# Mutations in a nanobody modeled against a bacterial DUF4160 protein

The binder, a 123-residue nanobody, covers a patch of a bacterial DUF4160 domain-containing protein that runs from strands, through a loop, onto a helix. This surface mixes hydrophobic side chains with asparagines and lysines. All complexes here are modeled, and every binding outcome is a prediction drawn from them rather than a measurement.

Target sequence: MCGTISLGKLKKSGYIFITWIGDHDPYHVHIFKDGKEIAKYNLEDNVVIKGKINNKILKAIAELRKEKRL

Starting binder: QVQLVESGGGLVQAGGSLRLSCAASGAIDDLAIMTWFRQAPGKEREFVAAVFMFDGSTTYLPSVKGRFTISRDNAKNTVYLQMSSLKPEDTAVYYCGGIKYYSGLGAEDVDYWGQGTQVTVSS

Numbering is sequential along each chain, with no antibody scheme applied. Each candidate is made from the current lead, initially the starting binder, and compared with it.

## M53L

Introducing M53L gives tighter predicted binding. This CDR2 position only grazes N55 on the target helix, before and after. The less flexible leucine may steady the loop, although the contacts offer no explanation. M53L is carried forward.

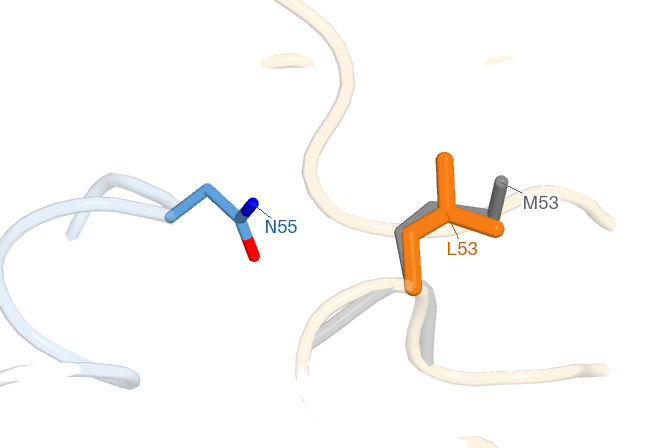
M53L beside target N55, with the old side chain in gray, the new one in orange and the target in blue. These views use one predicted model apiece and draw its polar contacts as dashes; only those that persist from model to model count as bonds in the text.

## L31F

The modeled L31F variant binds less tightly than the current lead. Either residue at this CDR1 position merely brushes target N55, but the neighboring binder residue A32 loses its packing against N55. The larger ring may shift the loop in this background. The mutation is not kept.

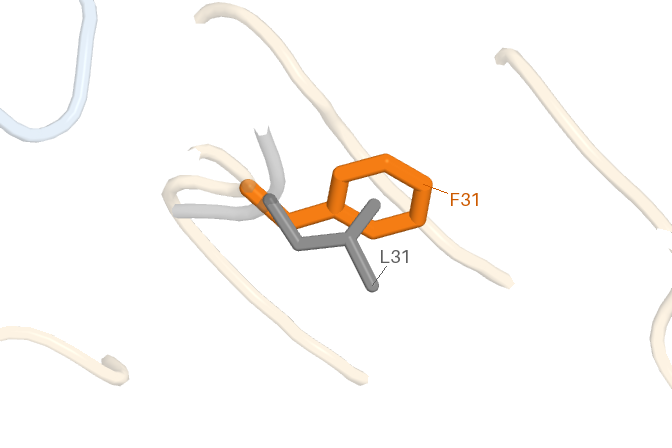
L31F, with no target residue close enough to draw.

## I28T

The I28T variant is predicted to engage the target about as strongly as the current lead. Neither isoleucine nor the smaller, polar threonine makes a lasting target contact from this part of CDR1. The lead is unchanged.

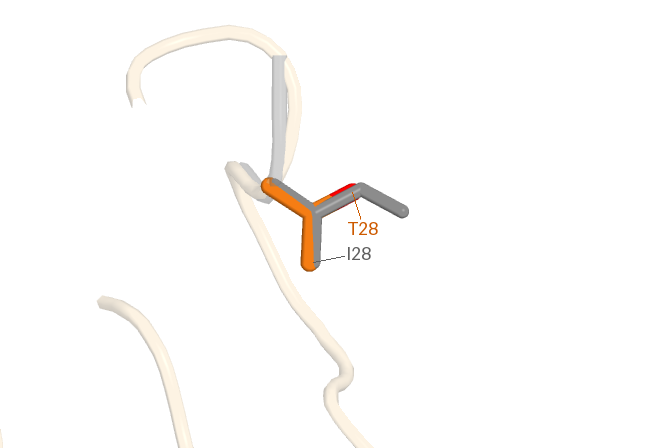
I28T, with no target residue near enough to show.

## L31Y/F52I/L53S/K100S

The binder with L31Y/F52I/L53S/K100S is expected to bind far less avidly than the current lead, and it has no reliable modeled placement. All four original residues lie at the rim: L31 and L53 graze target N55, F52 grazes L58, and K100 skims I53, N54 and N55. Shrinking three and enlarging the fourth may disturb all three binding loops, but no single mutation can be blamed. The set is dropped.

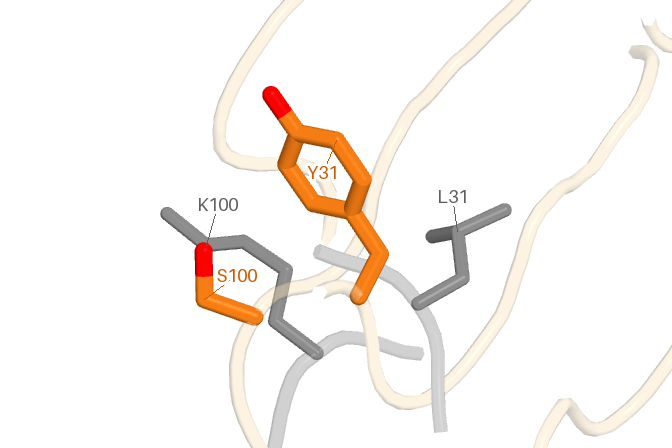
K100S and L31Y, with no target residue within drawing range.

## I28T/I99L/Y102W/L105F

Given I28T/I99L/Y102W/L105F, the binder is predicted to bind much worse, and its position on the target becomes uncertain. Of the original residues, only Y102 in CDR3 makes steady contact. It packs against target Y41, V47, V48, I53 and L58, hydrogen-bonds to the N46 backbone, and pairs backbone to backbone with I53. Tryptophan is bulkier and lacks the hydroxyl, making it a plausible cause, though it is not tested alone. The lead stands.

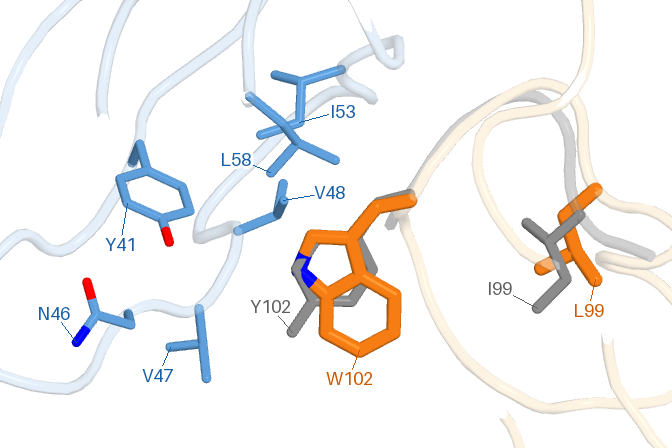
Y102W and I99L, shown with target Y41, N46, V47, V48, I53 and L58.

## A32Y

Computationally, the binder carrying A32Y binds very unfavorably compared with the current lead. The methyl group of A32 in CDR1 rests against target N55, whereas the tyrosine variant yields no dependable complex. There is probably too little room for a ring so close to the helix. Alanine stays.

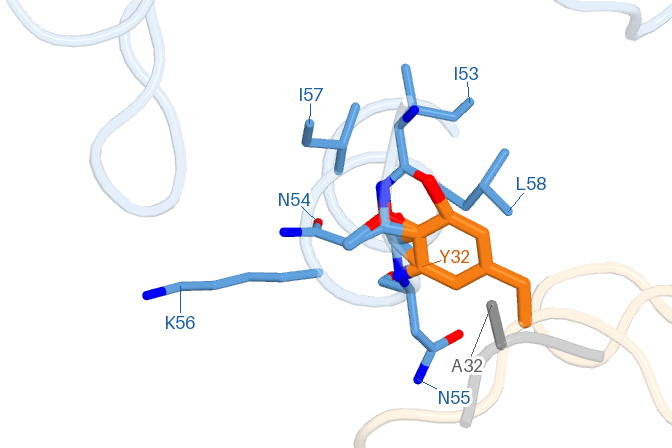
A32Y beside the target segment from I53 to L58.

## F54N

Introducing F54N gives much looser predicted binding. F54 in CDR2 lies against L58, K59 and A62 of the target helix, and with asparagine no convincing placement emerges. A short polar amide is presumably a poor cover for leucine, alanine and the hydrocarbon stem of lysine. The mutation is discarded.

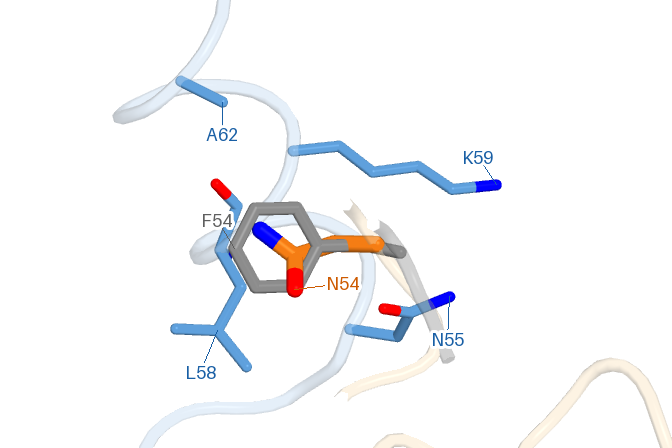
F54N with target N55, L58, K59 and A62.

## V110I

The modeled complex with the V110I variant is less tight than that of the current lead. Neither residue at this CDR3 position holds a target contact, yet binder Y102 no longer packs against target L58. The extra carbon may act indirectly by altering the loop's shape. Valine is retained.

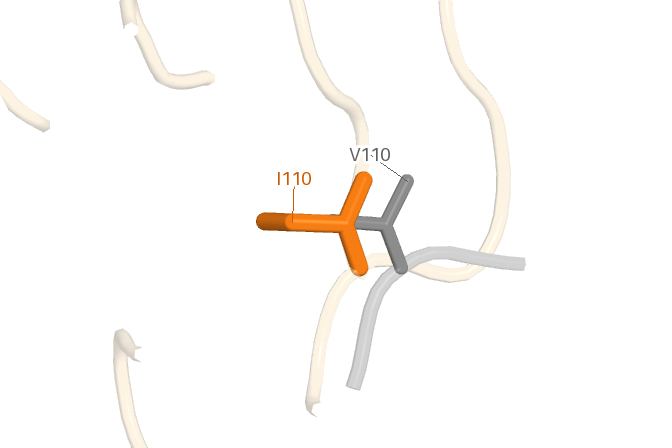
V110I, with no target residue close enough to appear.

## I99L

The I99L variant is predicted to engage the target more strongly than the current lead. This CDR3 position has no steady target contact with either isomer, so direct packing does not explain the gain. Moving the side-chain branch away from the backbone may suit the loop's conformation. The lead becomes M53L/I99L.

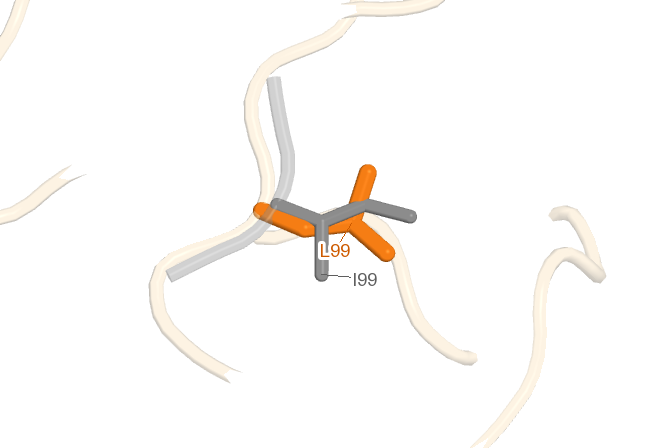
I99L, with no target residue near enough to draw.

## F54M

The binder with F54M should, by prediction, bind far less avidly than the current lead. In this lead, F54 covers target L58, K59 and A62 and also hydrogen-bonds to N55 through its backbone. The methionine variant cannot be placed reliably. Since methionine is also hydrophobic, the site appears to favor a flat, rigid ring in particular. F54 stays.

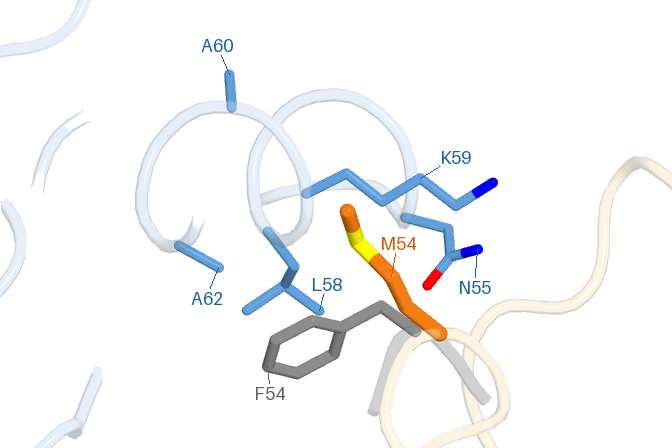
F54M laid onto the earlier design's pose, with target N55, L58, K59, A60 and A62.

## Y101S

Given Y101S, the binder is expected to bind much worse. Y101 in CDR3 lies along K52, I53 and N54 of the target loop, and the serine variant finds no well-defined binding position. Serine keeps a hydroxyl but removes the ring, which suggests that the broad packing surface matters. The lead is unchanged.

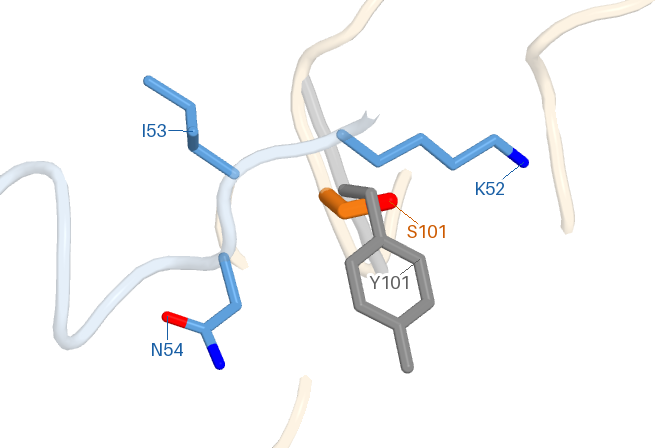
Y101S with target K52, I53 and N54.

## A32P/F54L/Y101R/Y102R

Computationally, the binder carrying A32P/F54L/Y101R/Y102R compares very unfavorably with the current lead and gives no trustworthy complex. The set replaces the alanine against target N55 and the three rings that cover the helix, loop and strands. Proline restricts the backbone, and two arginines bring positive charge near target K52 and a hydrophobic patch. These possible causes cannot be separated here, and nothing is carried forward.

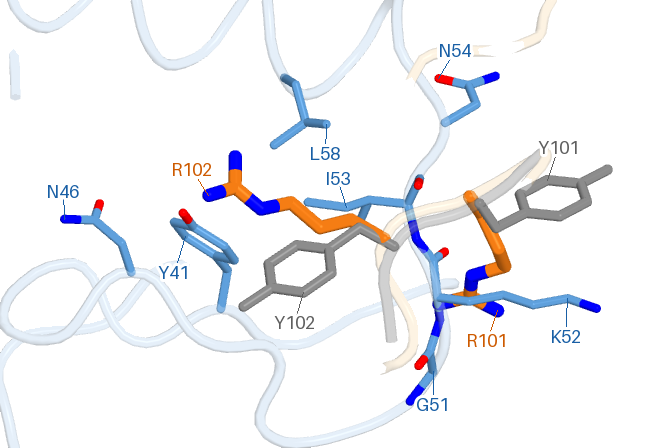
Y102R and Y101R laid onto the earlier design's pose, with target Y41, N46, G51 to N54 and L58.

## I28T/L53W/G106T/V110I

Introducing I28T/L53W/G106T/V110I gives far looser predicted binding. W53 loses the light touch that leucine makes with target N55, while the other three positions remain without steady contact. Binder F52 gains packing against target L58, so these contact changes do not account for so large a decline. V110I is unfavorable alone, and replacing glycine may strain CDR3, but their shares are unknown. The set is dropped.

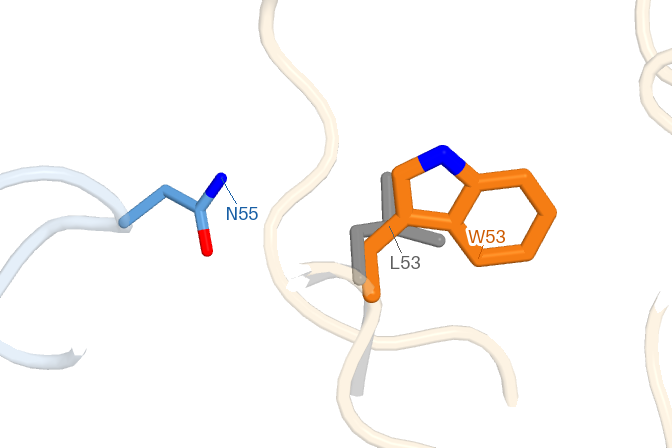
L53W beside target N55.

## F54Y

The modeled F54Y variant binds about as tightly as the current lead. Tyrosine preserves the packing against target L58, K59 and A62, although the backbone hydrogen bond to N55 is absent. Together with F54N and F54M, this suggests that the aromatic ring is the feature that counts. The lead keeps phenylalanine.

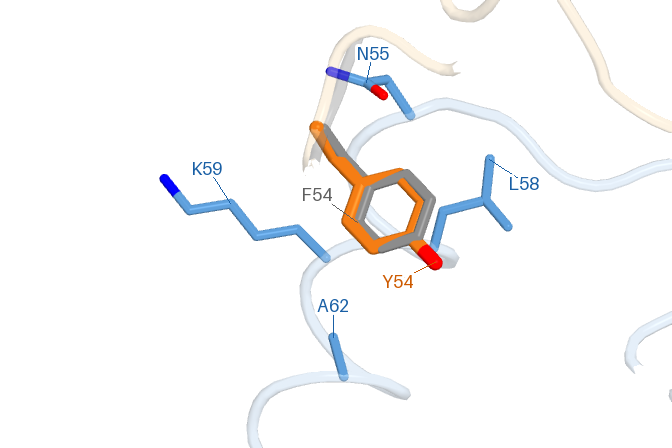
F54Y with target N55, L58, K59 and A62.

## I28T/L31F/S103A/L105F

The I28T/L31F/S103A/L105F variant is predicted to engage the target more strongly than the current lead. In CDR3, A103 packs against target K52 as serine does, and a methyl group may suit the lysine's stem. F31 still only brushes N55, and positions 28 and 105 have no steady contact.

Binder F52 gains packing against target L58, but it does so in the much poorer I28T/L53W/G106T/V110I candidate too. Tested singly on an earlier lead, I28T is neutral and L31F unfavorable, so the gain can be credited only to the combination. All four mutations are carried forward.

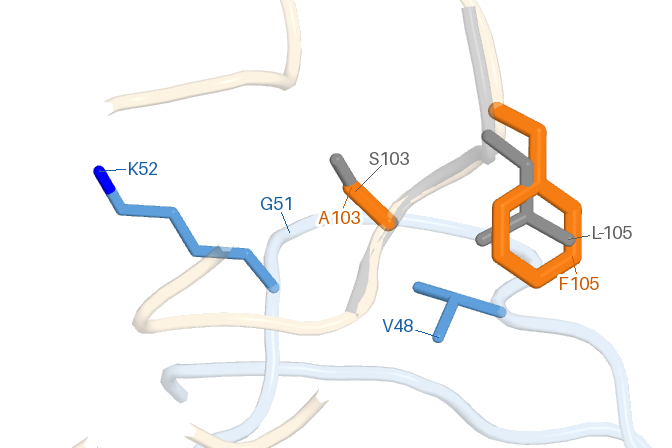
S103A and L105F, shown with target V48, G51 and K52.

## Y102L

The binder with Y102L is expected to bind far less avidly than the current lead, and no stable placement is found. Leucine is hydrophobic but probably too short to span target Y41, V47, V48, I53 and L58. It also lacks the hydroxyl that presumably reaches the N46 backbone. Tyrosine is retained.

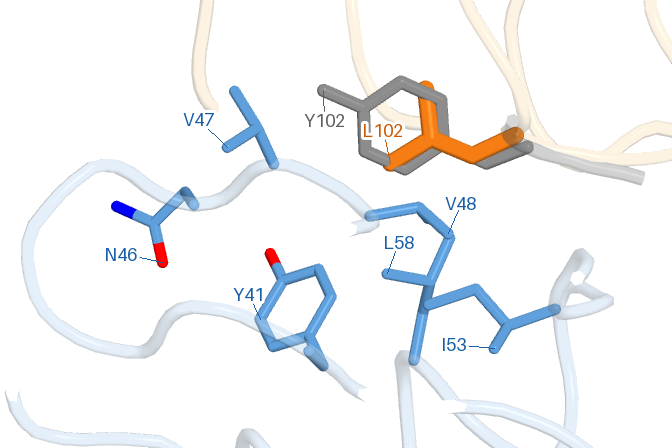
Y102L with target Y41, N46, V47, V48, I53 and L58.

## Y101R

Given Y101R, the binder is predicted to bind much worse, with no dependable model of the complex. Arginine is large, but it replaces the ring lying on target K52, I53 and N54 with a flexible, positive chain beside a lysine. As with serine, loss of the aromatic surface is a likely cause, here perhaps compounded by repulsion. The lead stands.

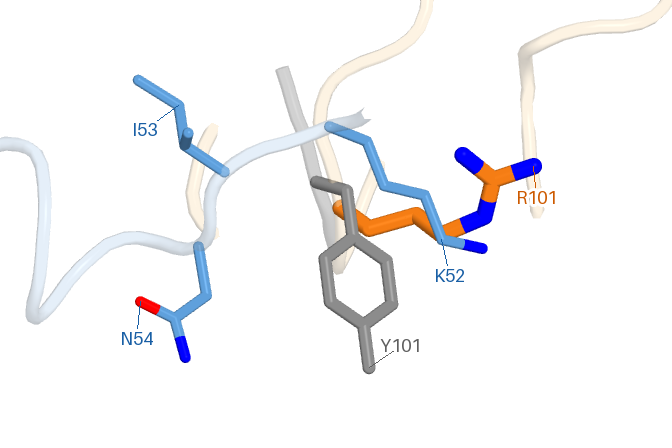
Y101R laid onto the earlier design's pose, with target K52, I53 and N54.

## Final design and target preferences

The best design overall is I28T/L31F/M53L/I99L/S103A/L105F. It is predicted to bind far better than the starting binder, and its interface is modeled with confidence.

Final binder: QVQLVESGGGLVQAGGSLRLSCAASGATDDFAIMTWFRQAPGKEREFVAAVFLFDGSTTYLPSVKGRFTISRDNAKNTVYLQMSSLKPEDTAVYYCGGLKYYAGFGAEDVDYWGQGTQVTVSS

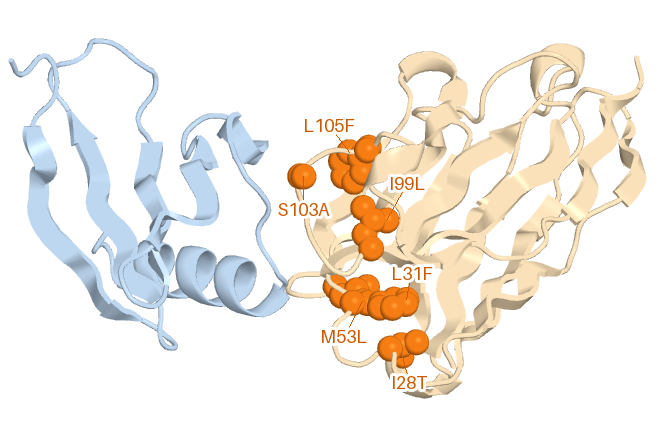
The final complex, with the target in pale blue, the binder in pale orange and side chains that differ from the start as orange spheres.

The predictions favor three aromatic residues at the center of the interface. Binder Y102 spans the target's hydrophobic patch and hydrogen-bonds to the backbone at N46 and I53. Y101 covers the target loop from K52 to N54, and phenylalanine or tyrosine at position 54 covers L58, K59 and A62 on the helix. Around them, the favored design places small side chains at binder positions 32 and 103, against target N55 and K52 respectively, with F52 adding contact to target L58.

The predictions disfavor non-aromatic replacements for the three central rings, a bulky ring at position 32, and isoleucine at position 110. Computed gains come from leucine at binder positions 53 and 99 and from one combined change in CDR1 and CDR3, all of which leave the central rings in place.